Edits to a minibinder modelled against Cas2

The starting design was a 90-residue helical minibinder that lay against the CRISPR-associated protein Cas2 mainly through its first two helices and nearby loops. No binding was measured, and every structure and outcome described here came from computational prediction.

Target sequence: MKMNTILISYDLRAPGKDYPKLKSHLESYGNWAKPLESVWLIRTALTAVQVRDAAKNNVDQNDKIFAVDITSKESAWNNLSNDVSQWIQSNWK

Starting binder sequence: NEELTEEEKMQTMVVLYRQFLNIFKSKNGNAKAAQKQFKKQYGDLDVFEEVFEEVAKEIAAAKGGAEEVIARLEKLLKKAKAKAKKLQNQ

Predicted complex (target, then binder):
Amino acid sequence: MKMNTILISYDLRAPGKDYPKLKSHLESYGNWAKPLESVWLIRTALTAVQVRDAAKNNVDQNDKIFAVDITSKESAWNNLSNDVSQWIQSNWK
Amino acid sequence: NEELTEEEKMQTMVVLYRQFLNIFKSKNGNAKAAQKQFKKQYGDLDVFEEVFEEVAKEIAAAKGGAEEVIARLEKLLKKAKAKAKKLQNQ
Repeated sequence: MKMNTILISYDLRAPGKDYPKLKSHLESYGNWAKPLESVWLIRTALTAVQVRDAAKNNVDQNDKIFAVDITSKESAWNNLSNDVSQWIQSNWK
Repeated sequence: NEELTEEEKMQTMVVLYRQFLNIFKSKNGNAKAAQKQFKKQYGDLDVFEEVFEEVAKEIAAAKGGAEEVIARLEKLLKKAKAKAKKLQNQ
């Protein structure tokens, strides 16, 4: 079984939504980076579908979630922190 | 194709324990419905059978119904998180 690199993005619309619950959930993967405010990169054995299914339980039913498996795909960035840049370089294969 | 490291396996198990707990709550404490959905969503993962057996053991041991199942699963999750963090720090 191999590890995937999953990009997950979300759009949380409701004021007062339990955003800390989703944050805690995503951090529990244990190997992740957060390049943008609403974008996480997760290194996991789970598929994009499975990551989406897990995230769904931590948001409102009207919230938007998008997940995609980006393992070994070309990436490029501008003005990300050194920690995130190093994470991407280490977790992309 | 390489096998998951011990750390990677434990991190995956932590996610699966959290997912079962969330599904169990969403099914209003219906263990059979929760187990069915959990297997449908995660049954293809290598660590699934170990997680599924541990969850079934806690459900069977719970005599206080759904609230005791939740308490037992939260304790199991806490132990798994601690082990994952220990492996990460090795």

Along the binder's first helix, Glu8, Gln11, Val15 and Arg18 rested against target Met3, Gly30, Tyr29 and His25, respectively, while Gln19 and Asn22 reached target Asn57. Binder Gln41 and Tyr42 in the second helix, with Asp44 and Leu45 in the following loop, surrounded target Gln50. Each variant was compared with the reference, the most favored design up to that point. Edits always refer to the binder, and Cas2 residues are marked as the target's.

The first variant, E2D with S26N, was expected to make little difference. Asp2 formed a backbone hydrogen bond with target Met1, which Glu2 had only grazed, and Asn26 reached target Asn57 with a hydrogen bond that serine had not made. These peripheral additions brought no clear benefit, and the starting design remained the reference.

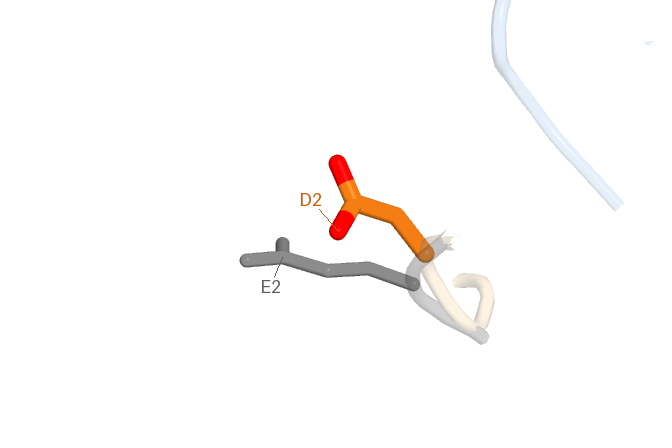
E2D, with no target residue near enough to draw; close-ups show old side chains in gray, new ones in orange and target residues in blue. Each close-up shows one of several predicted models, with close polar atoms joined by dashes; the text follows the consensus of the predictions, so the two can differ.

Q19T with E54A was strongly favored by the calculation. Gln19 had lain against target Ala54 and hydrogen-bonded to target Asn57, whereas the shorter threonine only brushed these residues and target His25. Binder Asn22 gained a hydrogen bond to target Asn58, and binder position 54 had no lasting contact before or after. A smaller residue at 19 may have let the helix settle more closely, although the edits were not separated. Both entered the reference.

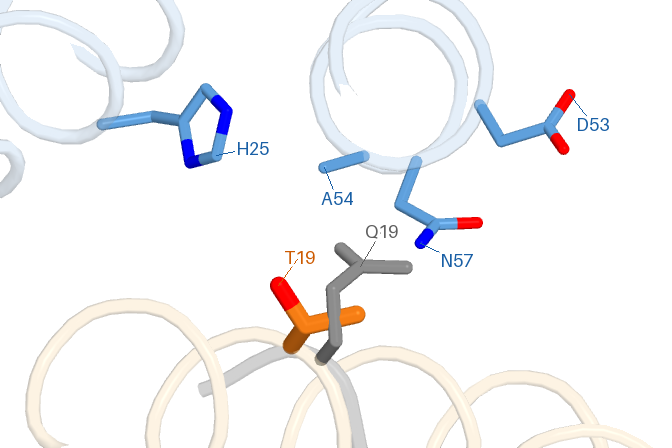
Q19T beside target His25, Asp53, Ala54 and Asn57.

E2Q, E8L, V14G and D46N together were expected to hurt severely. The variant could not be placed reliably on Cas2, so its contacts were unknown. In the reference, Glu8 lay against target Met3, Glu2 and Asp46 met target Met1, and Val14 skimmed target Ser28. Removing three negative charges or putting a flexible glycine into the helix could each have contributed.

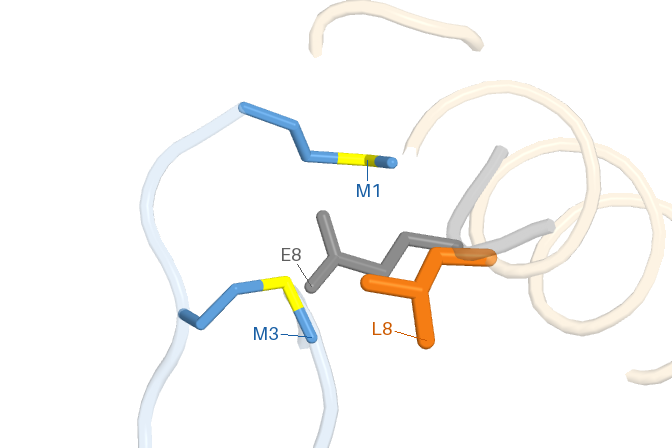
E8L near target Met1 and Met3.

The calculation strongly disfavored E8K, Y42N and L45F in combination. No dependable binding arrangement emerged. Tyr42 had hydrogen-bonded to the backbone of target Gln50 and Ala54, and Leu45 had nestled against target Ala45, Leu46 and Gln50. Losing the ring at 42 while enlarging 45 may have spoiled this fit, and the charge reversal at 8 was another possible cause.

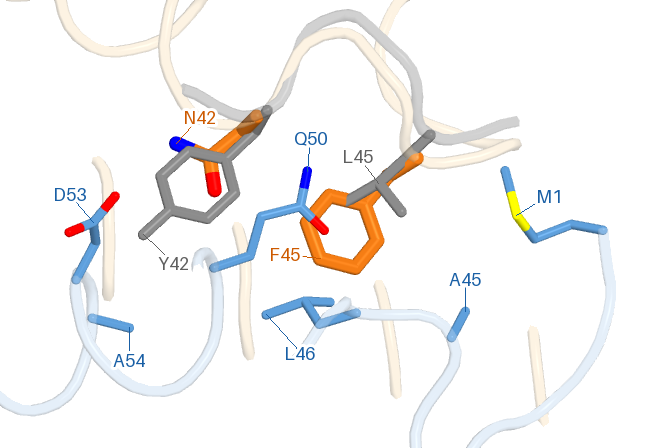
L45F and Y42N overlaid on the reference pose, with target Ala45, Leu46, Gln50 and Ala54.

Q11R, Y42H and L45P were together expected to hurt greatly. The position of the binder was again uncertain. Gln11 had contacted target Gly30, and the other edits altered the cluster around target Gln50. Histidine is shorter and more polar than tyrosine, and proline restricts the backbone, so either might have disturbed that cluster.

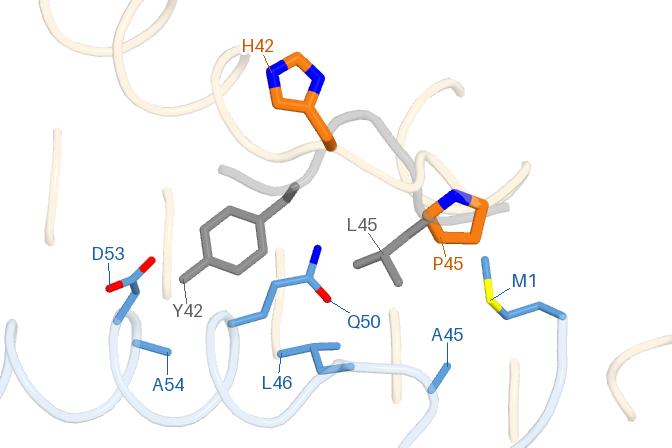
Y42H and L45P superimposed on the reference pose, near target Ala45, Leu46, Gln50 and Ala54.

N1S, E2D, Q11R and S26N as a set were favored by the calculation. Arg11 kept the contact with target Gly30 and added a hydrogen bond to its backbone, a natural role for a long donor side chain. Position 1 stayed clear of the target, Asp2 kept the backbone bond to target Met1, and Asn26 came only lightly against target Asn57. Since E2D and S26N had earlier been neutral, Arg11 was a plausible but unproven source of the gain. All four edits were carried forward.

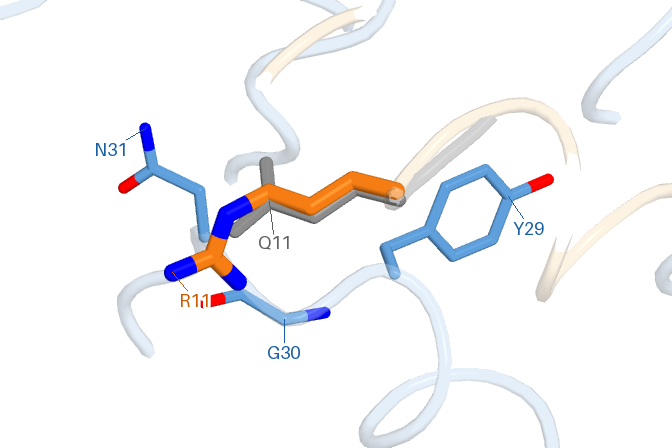
Q11R alongside target Tyr29, Gly30 and Asn31.

A variant with E8F, Q41E, Y42V and D46R was heavily disfavored. It yielded no trustworthy model of the complex. Gln41 had hydrogen-bonded to target Asp53, so glutamate there would probably have brought like charges together. Valine also removed the ring at 42, while the other edits replaced the acidic residues next to target Met3 and Met1.

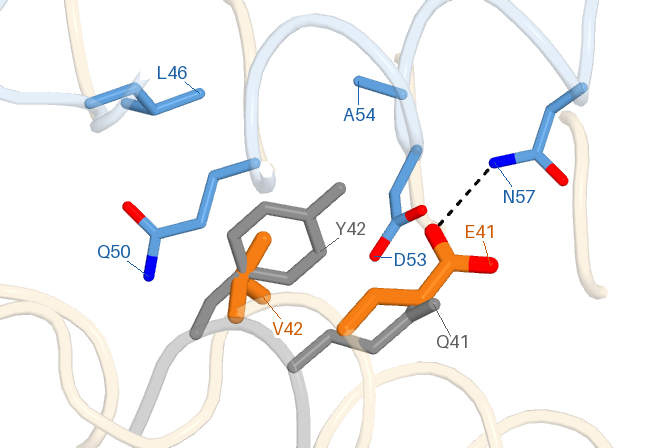
Q41E and Y42V with target Leu46, Gln50, Asp53, Ala54 and Asn57.

E8L, N26L and D46Y were jointly expected to do considerable harm. The calculation did not settle on a placement. Glu8 and Asp46 had touched target Met3 and Met1, and Asn26 had sat loosely by target Asn57. Greasier side chains might seem suited to methionine neighbors, but these probably exposed edge sites may have been better served by polar residues.

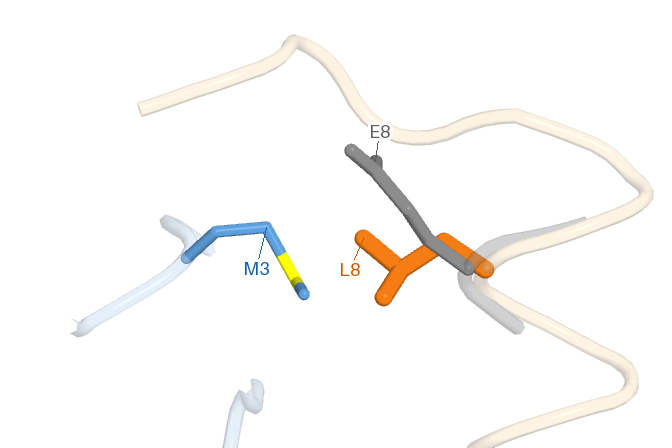
E8L mapped onto the reference pose beside target Met3.

The pair N22H and D44A was strongly disfavored. His22 preserved the contact with target Asn57 and the hydrogen bond to target Asn58. Ala44, however, lost the hydrogen bond from Asp44 to target Gln50 and merely grazed target Met1. The missing carboxylate was the more visible explanation, though a cost from the bulkier histidine could not be excluded.

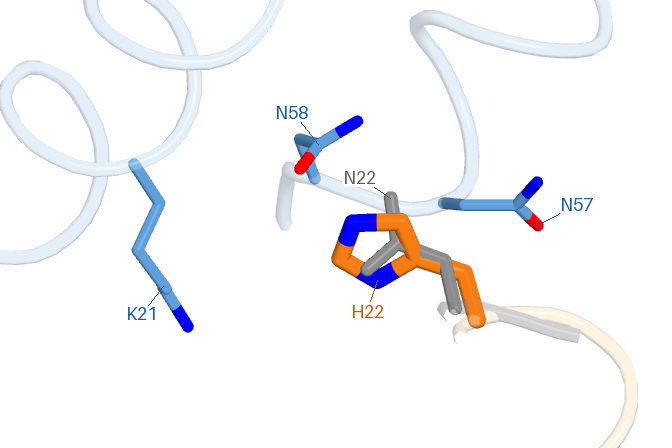
N22H among target Lys21, Asn57 and Asn58.

Combining E8L, R18T and L45A was expected to hurt badly. No reliable complex was obtained. Besides changing the neighbor of target Met3, the edits shortened Arg18, which had lain against target His25, and Leu45. Alanine probably left too little nonpolar surface to cover target Ala45 and Leu46.

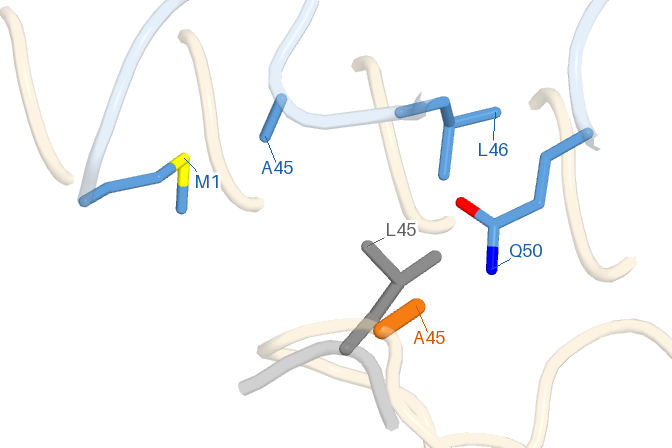
L45A facing target Met1, Ala45, Leu46 and Gln50.

E8D, R11I, T19I and L45Y were also sharply disfavored by the calculation. The binder's placement was unresolved. Isoleucine could not reproduce the Arg11 side-chain bond to target Gly30, and the larger residues at 19 and 45 may have crowded target Ala54 and Leu46. Aspartate kept the charge at 8, but any benefit of that was hidden by the other changes.

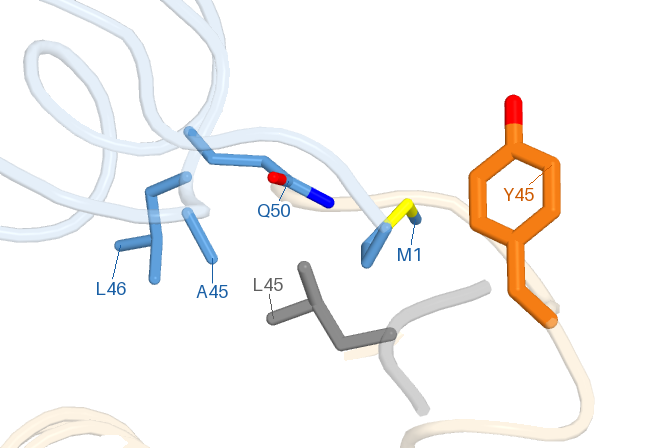
L45Y overlaid on the reference pose, with target Met1, Ala45, Leu46 and Gln50.

T19Q with Q41T was expected to hurt substantially. The restored Gln19 lay against target Ala54. Thr41 kept the backbone bond to target Gln50 but lost the hold Gln41 had on target Asp53, and binder Tyr42 lost its bonds to the target backbone. The result was consistent with a preference for threonine over glutamine at 19, although the branched residue at 41 might equally have shifted the second helix.

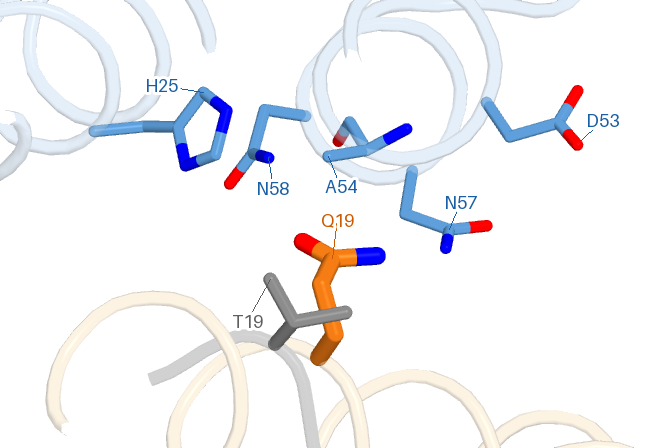
T19Q near target His25, Asp53, Ala54, Asn57 and Asn58.

The calculation strongly disfavored V15Q paired with Q41R. Gln15 stayed against target Tyr29 and added hydrogen bonds to target His25 and Ser28. Arg41 remained beside target Asp53 but, despite its opposite charge, lost the hydrogen bond there. Binder Arg18 and Asn26 also gained contacts, so the contacts alone did not explain the outcome. Burying a polar amide in place of valine may have cost more than its bonds returned.

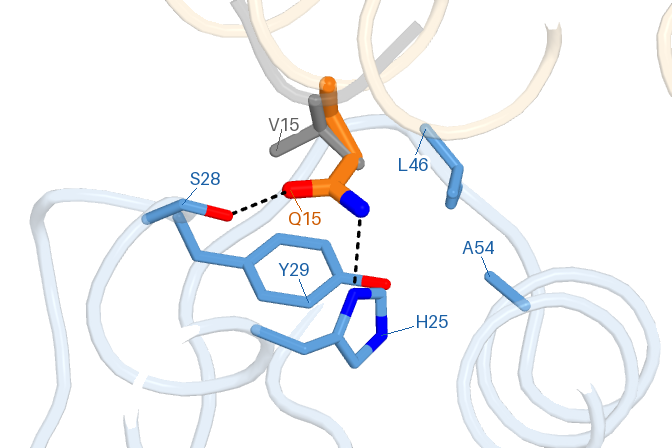
V15Q with target His25, Ser28, Tyr29, Leu46 and Ala54.

L4Y, Y42M and L45F together were expected to hurt markedly. Tyr4 lost the contact Leu4 had made with target Met3. Met42 touched target Gln50 and Ala54 without the tyrosine's hydrogen bonds, and Phe45 traded contact with target Gln50 for target Met1. Binder Gln41 switched from target Gln50 and Asp53 to target Asn57, suggesting that the second helix had been displaced.

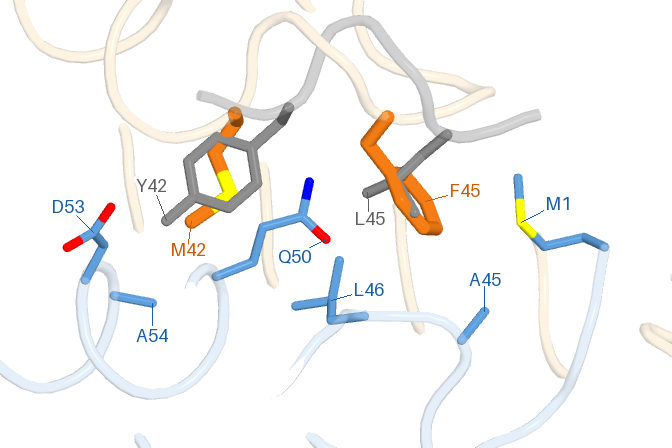
L45F and Y42M beside target Met1, Ala45, Leu46, Gln50, Asp53 and Ala54.

R18N, Q41S and Y42F in combination were expected to help. Asn18 hydrogen-bonded to target His25, which arginine had only rested against, and touched target Ser28. Ser41 retained the bonds to target Gln50 and Asp53. Phe42 gave up the hydroxyl's bonds but lay across target Gln50, Asp53 and Ala54, suggesting that the ring mattered more than the hydroxyl. Binder Val14, Thr19 and Gln37 gained contacts, while Asn22 drew away from target Asn57. The smaller side chains may collectively have allowed a closer fit, and this variant became the reference.

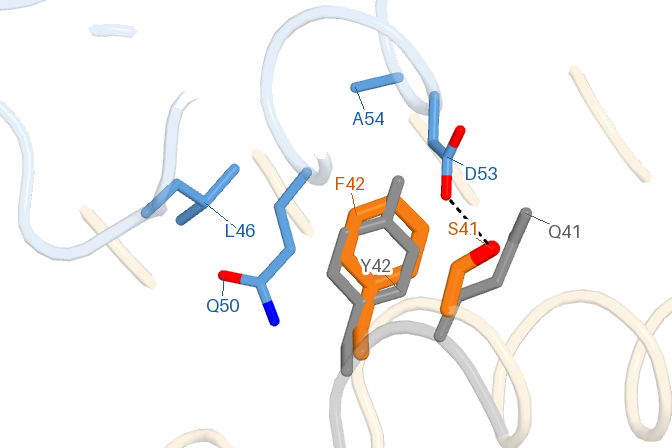
Y42F and Q41S against target Leu46, Gln50, Asp53 and Ala54.

V14I, V15F, N26D and F42M were heavily disfavored as a group. Ile14 lost target Ser28, whereas Phe15 spread from target Tyr29 to His25 and Leu46. Asp26 exchanged a bond to the backbone of target Asn57 for a salt bridge with target Lys21, and Met42 left the Phe42 site for target Leu46. Binder Asn18 and Asn22 lost their hydrogen bonds, and Thr19 its contact with target Ala54, perhaps because the bulky Phe15 pushed the helix away.

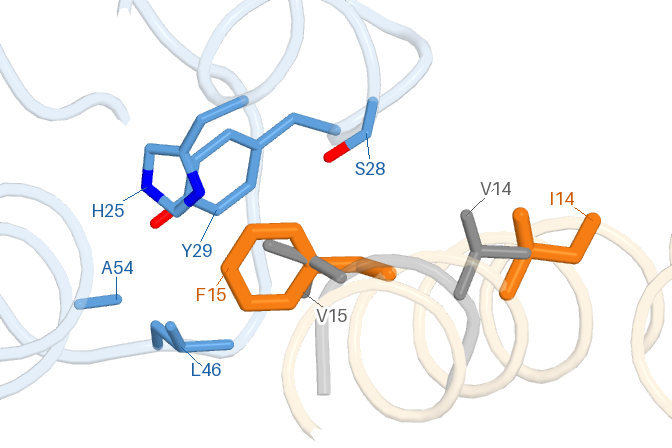
V15F and V14I near target His25, Ser28, Tyr29, Leu46 and Ala54.

I23V, F42I and D44R were expected to hurt considerably. Val23 made firmer contact with target Asn57, but Ile42 and Arg44 only skimmed target Gln50, losing the ring's broad contact and the aspartate's hydrogen bond. Binder Gln37 and Ser41 lost their hydrogen bonds too, which suggested that the second helix had loosened.

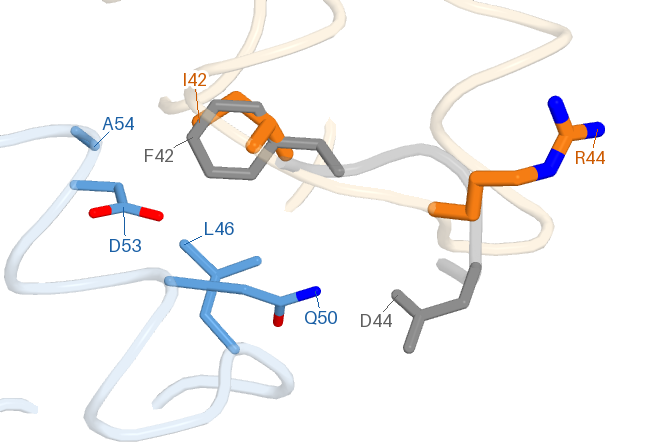
F42I and D44R with target Leu46, Gln50, Asp53 and Ala54.

The best design overall was the reference established by R18N, Q41S and Y42F, which also carried N1S, E2D, Q11R, Q19T, S26N and E54A. It was strongly favored over the starting design, and its interface was predicted with confidence.

Final binder sequence: SDELTEEEKMRTMVVLYNTFLNIFKNKNGNAKAAQKQFKKSFGDLDVFEEVFEAVAKEIAAAKGGAEEVIARLEKLLKKAKAKAKKLQNQ

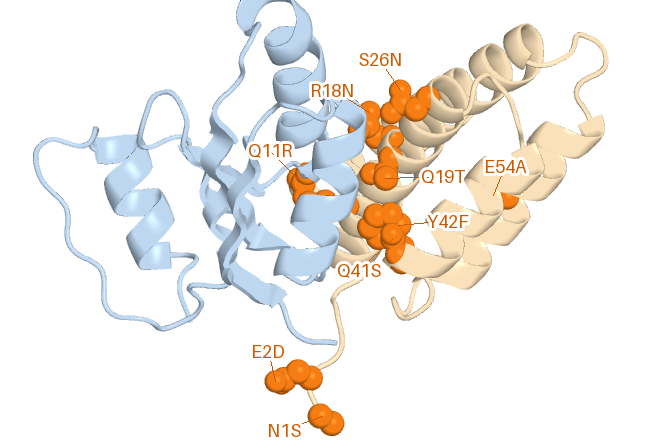
The final complex, with the target in pale blue, the binder in pale orange and side chains that differ from the start as orange spheres.

Because edits came in groups, the preferences at individual positions remained inferences. Around target Gln50, the predictions favored a binder with an aromatic ring at 42 (phenylalanine or tyrosine), an acceptor such as Asp44, leucine at 45, and serine or glutamine at 41 bonding to target Asp53. Along the first helix, they favored compact residues, with Val15 against target Tyr29 and Thr19 against target Ala54. They also favored polar partners, with Arg11 for target Gly30, Asn18 for target His25 and Asn22 for target Asn58.

Every variant that replaced binder Glu8, Asp44, Leu45 or Asp46 was strongly disfavored, so the predictions supported keeping them. They likewise argued against larger residues at 15 and against losing the six-membered ring at 42, even when new contacts appeared elsewhere.